# Designing a minibinder against a Pseudomonas NAD+ synthetase

Our target is the ammonia-dependent NAD+ synthetase of Pseudomonas, the enzyme that completes the synthesis of NAD+. The site is largely helical, with adjoining loops, and mixes hydrophobic and charged side chains.

Target sequence: MQAVQREIAQQLKVQAPFKDQAALEAEVARRVAFIQDCLRNSGLKTLVLGISGGVDSLTAGLLAQRAVQELRASTGDEAYRFIAVRLPYETQFDEHDAQASVDFIEPDERHTVNIGPAVKALANEVAAFEGKAAASRDFVLGNTKARMRMVAQYTIAGAAGGLVIGTDHAAEAVISTPLH

We begin with a helical minibinder of 68 residues.

Starting sequence: MSEKAKKRVEAMRKFAREYKDSDPEFFGILLYLLLKKVKKKFPKEESDEIIAAAFDRPDIKEFVRGFL

Here is the predicted structure of the unmutated complex.
């Protein structure tokens, strides 16, 4: 059993993700450099990211923290910083994963912003529209939560003079333009 | 192993369960970054225990052996 599995793995000599550790480190460096270029081009020095507890936000956060730490080291400018924000909807059970992610990342700043009150307030103000379309209430509410999390991130970035980064692969796509 | 180390093991096992649904390149980057964080955070003996416990599965061990 084990010998056959090892033999198959050996026959696939090319590691699917990277040919060696140097190639892996080069790709990490390229992704970190992309984030750093976004900061330099924006003139901003703070990154903001919502941490969901999934692998995408964890990876983006690890790269973001590395990016600002390296900028501080290379420029001597201590203003380069990363803010990780947990955005629970009240008693969301993904919260344990989000807390573990932030612990791994060790961001310069960590905050929790509960989106529950804001989502509920909006839902109450538009209650007259419930049931008018075929879409379920849960589907509509789920989209409202996702959008409210983005609103929270942009609001924090606006107040802090920062750039919101996306969770789609280490800020390759800065989802939003910062305050300017 | 400390409580902090046990929490790291549990979290890493959870993240490793998601690798099937991820781009292999993306997953390799994540594992590398997690290993670096663990090695920096914990004394060598404890970090070795964390890595061994978290990557107990044969498929993860084979993946990790391939470029670490």
């Amino acid at each position: 059993m084990q010998a056959v599995q090892r033999e198959i793995a050996q026959q696939l000599k090319v590691q699917a993700p990277f040919k060696d550790q140097a190639a892996l480190e080069a790709e990490v460096a390229r992704r970190v450099a992309f984030i750093q270029d976004c900061l330099r081009n924006s003139g901003l020095k703070t990154l903001v990211l919502g941490i969901s507890g999934g692998v995408d936000s964890l990876t983006a956060g690890l790269l973001a923290q590395r990016a600002v730490q390296e900028l501080r080291a290379s420029t001597g400018d201590e203003a380069y910083r990363f803010i990780a924000v947990r955005l629970p909807y009240e008693t969301q059970f993904d919260e344990h994963d989000a807390q573990a992610s932030v612990d791994f990342i060790e961001p310069d700043e960590r905050h929790t912003v509960n989106i529950g009150p804001a989502v509920k307030a909006l839902a109450n103000e538009v209650a007259a529209f419930e049931g008018k379309a075929a879409a379920s209430r849960d589907f509509v509410l789920g989209n409202t939560k996702a959008r409210m999390r983005m609103v929270a991130q942009y609001t924090i970035a606006g107040a802090a003079g920062g750039l919101v980064i996306g969770t789609d692969h280490a800020a390759e796509a800065v989802i939003s333009t910062p305050l300017h | 192993m400390s409580e902090k180390a046990k929490k790291r093991v549990e979290a890493m096992r959870k993240f490793a369960r998601e690798y099937k649904d991820s781009d292999p390149e993306f997953f390799g980057i994540l594992l590398y970054l997690l290993l670096k964080k663990v090695k920096k955070k914990f004394p060598k003996e404890e970090s070795d225990e964390i890595i061994a416990a978290a990557f107990d599965r044969p498929d993860i061990k084979e993946f990790v052996r391939g470029f670490l």

Every structure here is a computed model, and every verdict on binding is a prediction drawn from such a model, not a measurement. Each trial makes replacements in the current lead, initially the starting design, and is compared with it.

## Trial 1: R8W/I29E/L30R

With R8W/I29E/L30R, the design is expected to be a much weaker binder. In the lead, R8 on helix 1 rests against the target's D103 and F104. On helix 2, I29 meets the target's F18, V28 and R31, and L30 its V55, L58 and T59. The variant has no reliable pose, plausibly because it puts charges against largely hydrophobic surface.

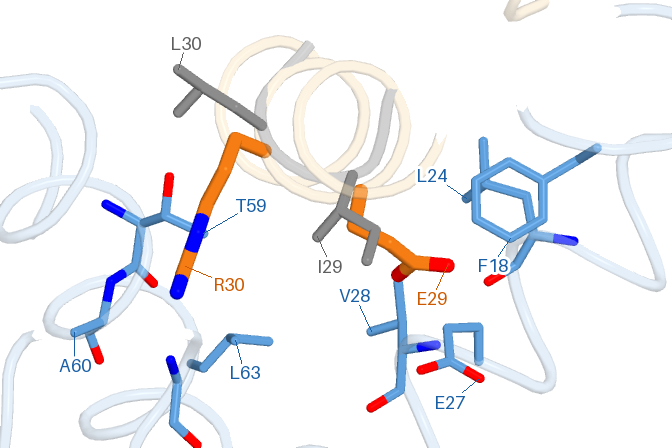
I29E/L30R laid onto the earlier pose near the target's F18, V28 and T59, with old side chains gray, new ones orange and target residues blue. Only one of the repeated predictions is pictured each time, with dashes for its possible hydrogen bonds; the discussion ignores those that don't recur across predictions.

## Trial 2: R8Y/L33Q

R8Y/L33Q is expected to bind far more weakly. Y8 keeps the target's F104 but loses D103. On helix 2, Q33 still meets the target's L62 and L63, though a polar amide probably suits those leucines poorly. The binder's K37 also loses its hydrogen bond to the backbone of the target's I105.

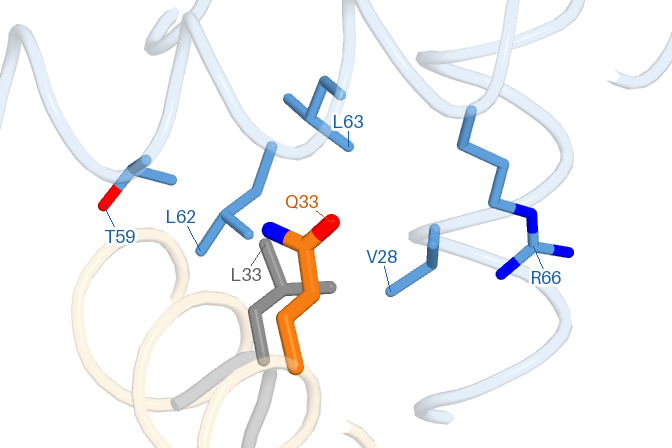
L33Q beside the target's T59, L62 and L63.

## Trial 3: F26L/L33I

For F26L/L33I, we expect a much weaker binder. On helix 2, the smaller L26 retains the target's D56 and T59 but gives up V55 and H169. I33 reaches the target's L62 but no longer L63. Isoleucine branches close to the backbone, so shape may matter here as well as hydrophobicity.

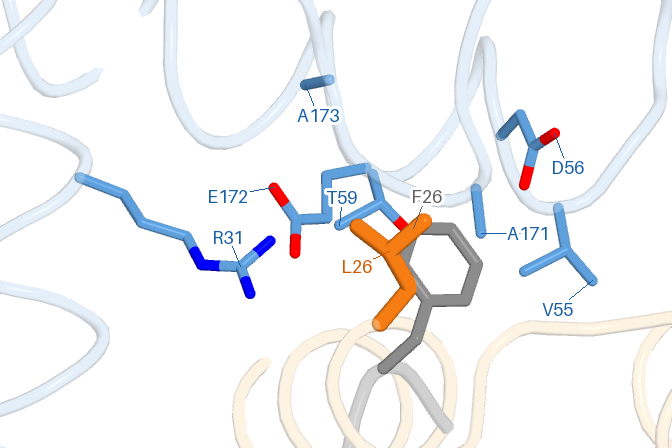
F26L near the target's V55, D56 and T59.

## Trial 4: E62D/F63M

E62D/F63M is expected to bind about as well as the current lead, which stays. Both positions lie on helix 4. Neither acid at 62 holds a steady target contact, and M63 loses the phenylalanine's contact with the target's P17, which seems dispensable.

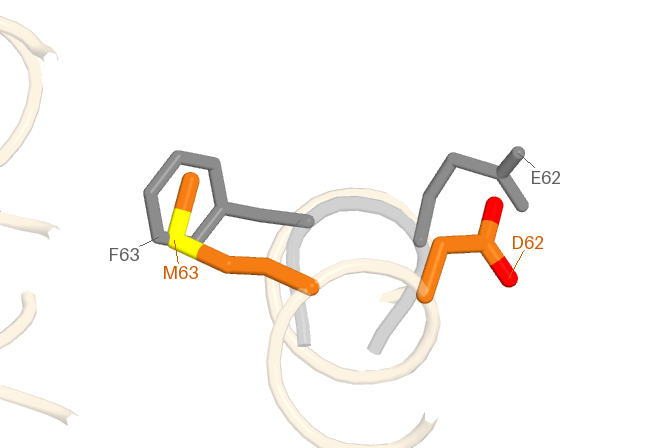
E62D/F63M with the old binder laid onto the new pose, and no target residue close enough to draw.

## Trial 5: K14Y/I29L/F67N

A weaker binder is expected from K14Y/I29L/F67N. On helix 1, Y14 trades a salt bridge with the target's D97 for a hydrogen bond. L29 leaves the target's F18 and V28, lying against E27 and R31. N67, in the binder's tail, loses the target's L24 and only grazes Q21. Any of these could contribute.

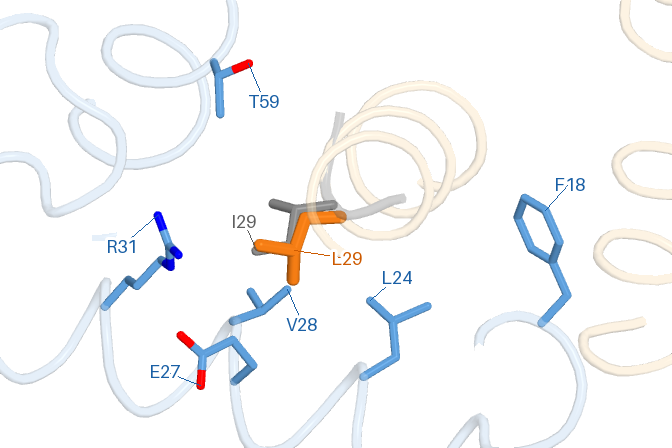
I29L among the target's F18, E27, V28 and R31.

## Trial 6: Y32F/L33I/K36R

Y32F/L33I/K36R, all on helix 2, is expected to be a far weaker binder. The lead's Y32 lies against the target's L24, E25 and V28, and phenylalanine lacks the hydroxyl to keep its hydrogen bond with that glutamate. L33 is again replaced, while K36 only brushes the target's R66. No dependable pose emerges to separate these effects.

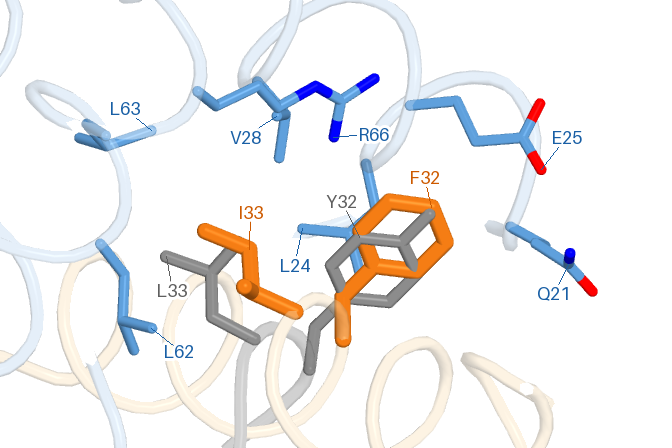
Y32F/L33I near the target's L24, E25, L62 and L63.

## Trial 7: G28L/L33V

With G28L/L33V, predicted binding is much weaker, and the pose is unresolved. G28 on helix 2 skims the target's L24, so leucine may crowd that spot. Valine at 33 may be too short to span the target's L62 and L63.

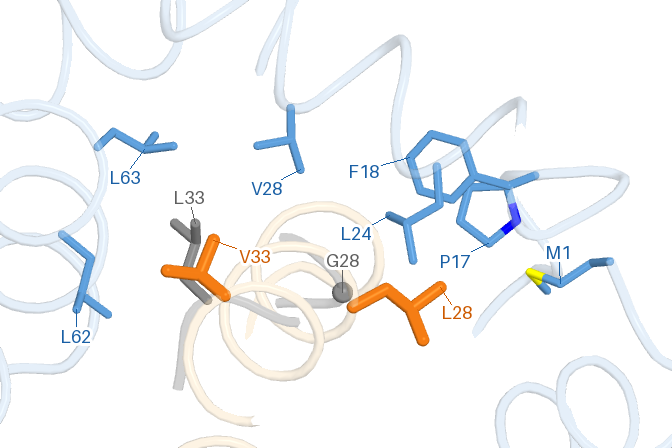
G28L/L33V near the target's F18, L24, L62 and L63.

## Trial 8: K14N/I29Y

K14N/I29Y is expected to be a much weaker binder. Neutral asparagine cannot make K14's salt bridge to the target's D97, and tyrosine may fit poorly where I29 nestles among the target's F18, V28 and R31. Without a trustworthy pose, both ideas remain conjecture.

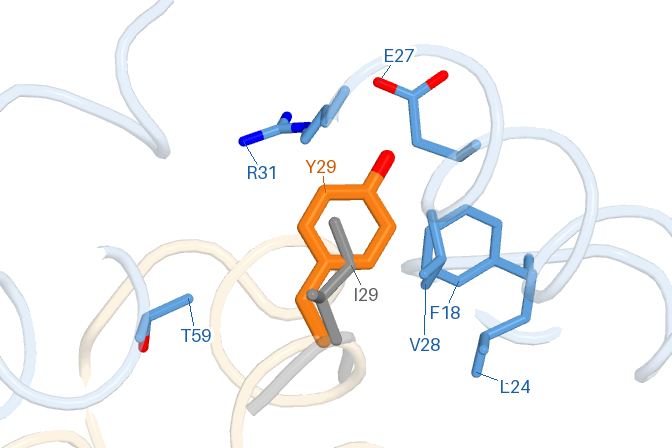
I29Y laid onto the earlier pose near the target's F18, V28 and R31.

## Trial 9: E18K/F26R/F63Y

E18K/F26R/F63Y is expected to be a stronger binder, and becomes the current lead. On helix 1, E18 simply leaned on the target's V55, whereas K18 forms a salt bridge with its D97 and a hydrogen bond to its G53 backbone. R26 exchanges aromatic packing for a salt bridge with the target's D56. Y63 has no lasting target contact.

The binder's R8 also gains a salt bridge to the target's E106 and a hydrogen bond to its F104 backbone. Matching positive charges to these acids is a likely explanation, though no replacement is tested alone.

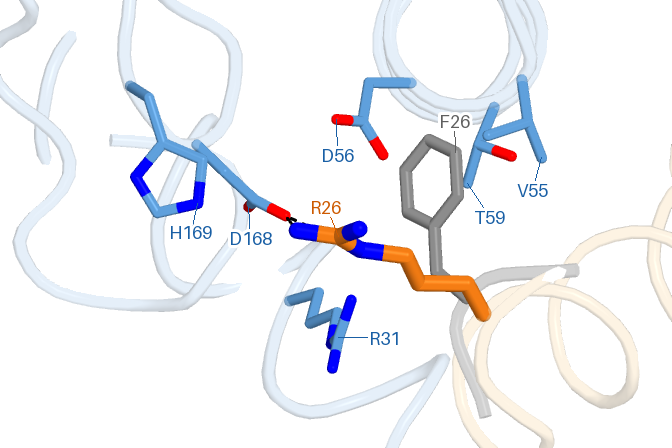
F26R near the target's V55, D56 and T59.

## Trial 10: R8G/L34F

We expect R8G/L34F to bind far more weakly. Glycine forfeits R8's bonds to the target's E106 and F104 backbone, and may loosen helix 1. F34 on helix 2 meets the target's F104 as leucine did, but the binder's M12 loses that ring, and its F15 loses the target's A100 and S101.

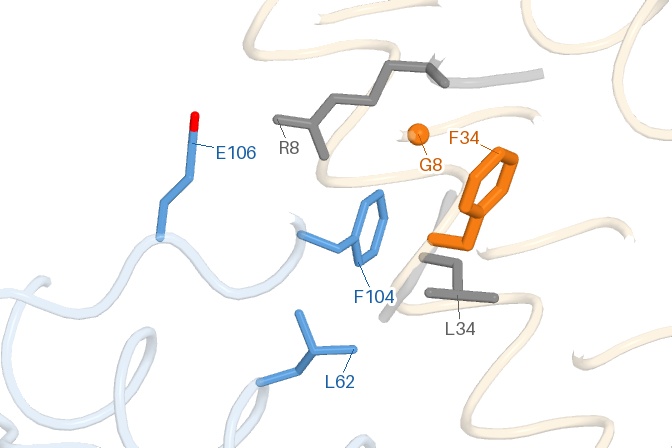
R8G/L34F near the target's L62, F104 and E106.

## Trial 11: F15L/K40S

F15L/K40S is expected to be a weaker binder. F15 on helix 1 spans the target's L58, A100, S101 and F104, while leucine reaches only L58 and F104. On helix 2, S40 loses a marginal contact with the target's Q69. The poorer filling at 15 seems the likelier cause.

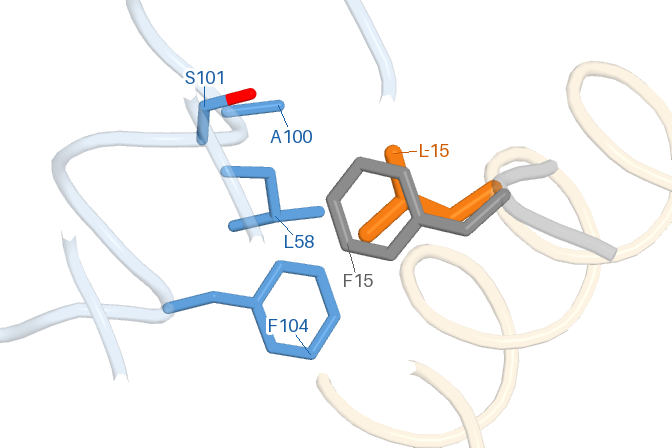
F15L among the target's L58, A100, S101 and F104.

## Trial 12: Y19F/K40Q

From Y19F/K40Q we expect a stronger binder, and it takes over as the current lead. On helix 1, F19 still lies on the target's G54 and V55 but drops the hydrogen bond to its G53 backbone. Q40, like lysine, only grazes the target's Q69.

These local contacts don't explain the gain. The pose shifts, however, bringing the binder's E25, L33 and K37 against the target's P17, T59 and L62 respectively, so better seating may be responsible.

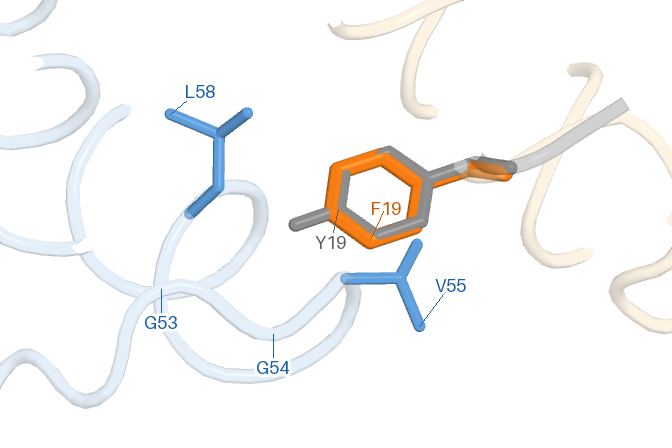
Y19F beside the target's G53, G54 and V55, with the old binder laid onto the new pose.

## Trial 13: E25Q/K37F

With E25Q/K37F, both on helix 2, the design is expected to be a weaker binder. Q25 escapes the like charge of the target's E27 but sacrifices the salt bridge to its R31. F37 keeps the target's L62, F104 and I105 and adds Q65, yet cannot hydrogen-bond to the I105 backbone. Extra packing apparently fails to repay the lost polar bonds.

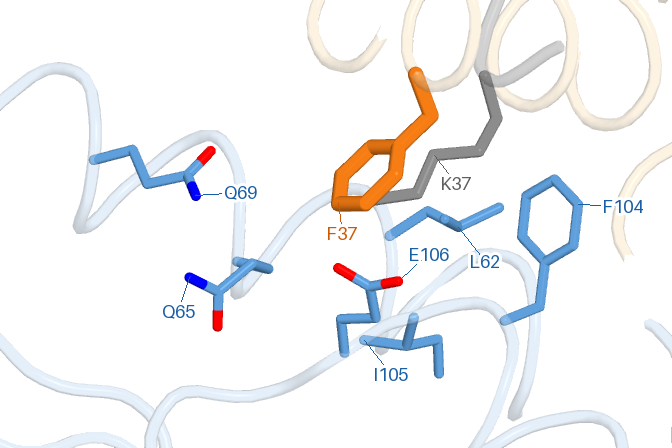
K37F near the target's L62, Q65, F104 and I105.

## Trial 14: R8K/F67Y

R8K/F67Y is expected to be a stronger binder and is carried forward. K8 preserves the salt bridge with the target's E106 and restores the hydrogen bond to its F104 backbone, which R8 no longer made. Y67 settles on the target's P17, where F67 had no steady contact, and the binder's L30 picks up the target's V55. Either replacement could account for the gain.

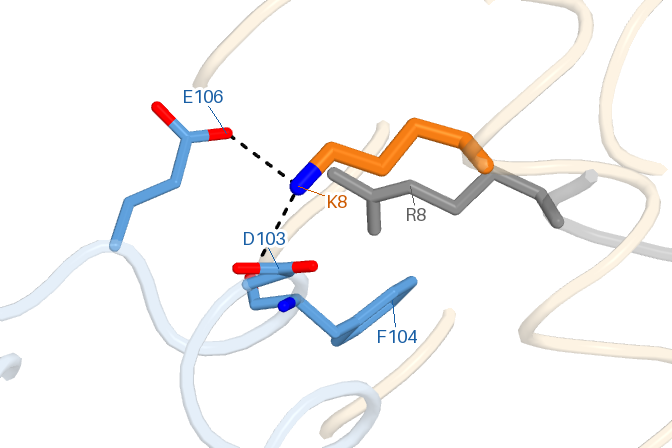
R8K beside the target's D103, F104 and E106.

## Trial 15: F15L/G28S

The expectation for F15L/G28S is a far weaker binder. L15 again misses the target's A100 and S101, while S28 presses on its F18. The pose shifts, and the binder's K8 and K14 lose their salt bridges. Both this side chain and the earlier leucine at 28 accompany large predicted losses, hinting that space there is tight.

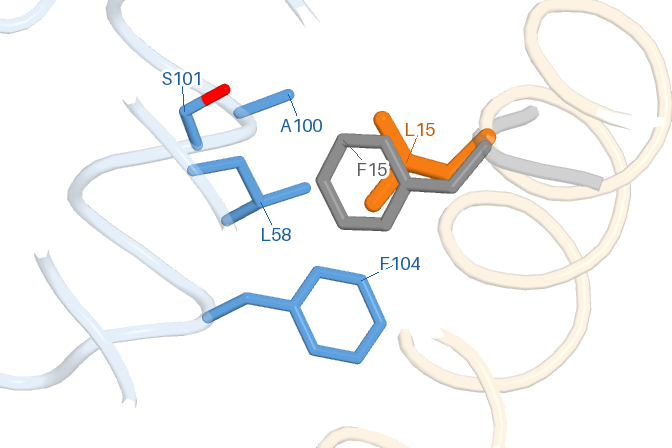
F15L near the target's L58, A100, S101 and F104.

## Trial 16: M12Q/K41R

M12Q/K41R is expected to bind much more weakly, and yields no credible pose. In the lead, M12 on helix 1 rests on the target's F104, and K41 on helix 2 pairs with its E106. Arginine keeps that charge, so polar glutamine against the ring is suspect, though the change in shape at 41 may also matter.

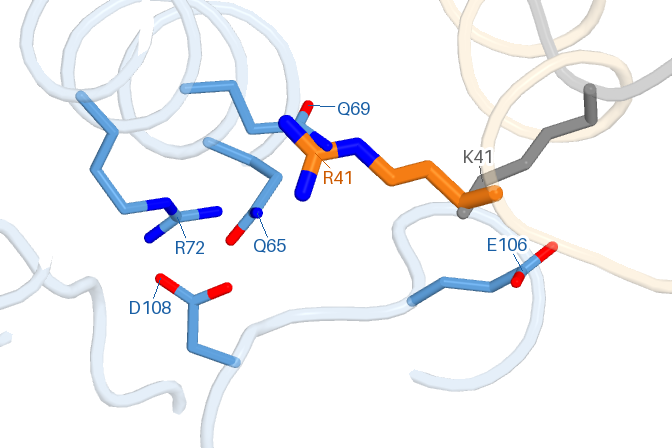
K41R laid onto the earlier pose near the target's Q69, R72 and E106.

## Trial 17: F15Y/R26F

With F15Y/R26F, a much weaker binder is expected. Y15 gains a hydrogen bond to the target's S101 but loses A100. F26 lies on the target's V55, D56 and T59 without arginine's salt bridge. The pose shifts, costing the binder's K8 and K18 their hydrogen bonds to the target backbone. The added hydroxyl, the lost charge or both may unseat it.

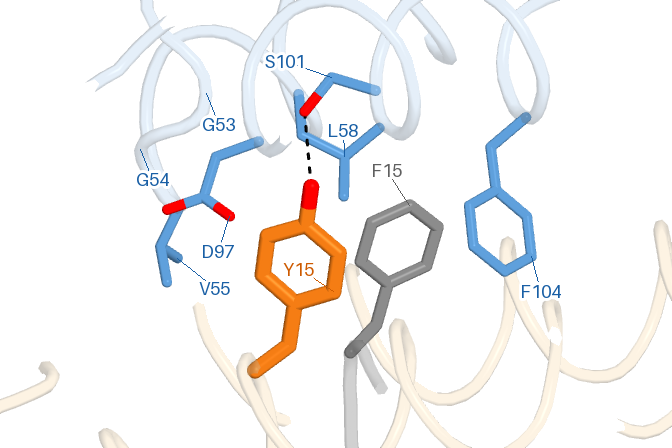
F15Y among the target's L58, S101 and F104.

## The resulting design

The best design comes from trial 14 and carries R8K/E18K/Y19F/F26R/K40Q/F63Y/F67Y. It is expected to be a far stronger binder than the start, with a confidently modelled interface in which Q40 also hydrogen-bonds to the target's Q69.

Final sequence: MSEKAKKKVEAMRKFARKFKDSDPERFGILLYLLLKKVKQKFPKEESDEIIAAAFDRPDIKEYVRGYL

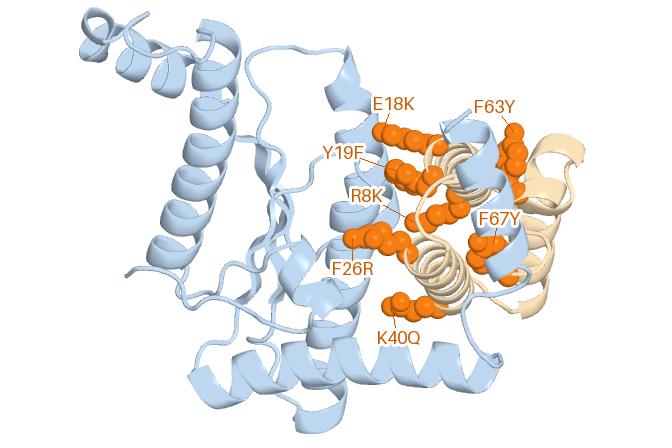
The final complex, with the target pale blue, the binder pale orange and side chains that differ from the start as orange spheres.

## What this target wants

The predictions favor a closely fitted hydrophobic center on the binder's first two helices. M12, F15 and L34 gather around the target's F104. F19 and L30 cover its V55, I29 meets its F18, Y32 its L24 and V28, and L33 its L62 and L63.

Around that center, they favor positive side chains facing the target's acids: K8 and K41 toward E106, K14 and K18 toward D97, and R26 toward D56. The binder's E25 pairs with the target's R31, and lysines at 8, 18 and 37 donate hydrogen bonds to the target backbone. Binder positions 62 and 63 appear tolerant.

The predictions discourage polar or charged replacements in the center, a side chain at G28, and even conservative changes to F15, I29 or L33. Because every trial combines replacements, these preferences are inferences from patterns rather than isolated effects.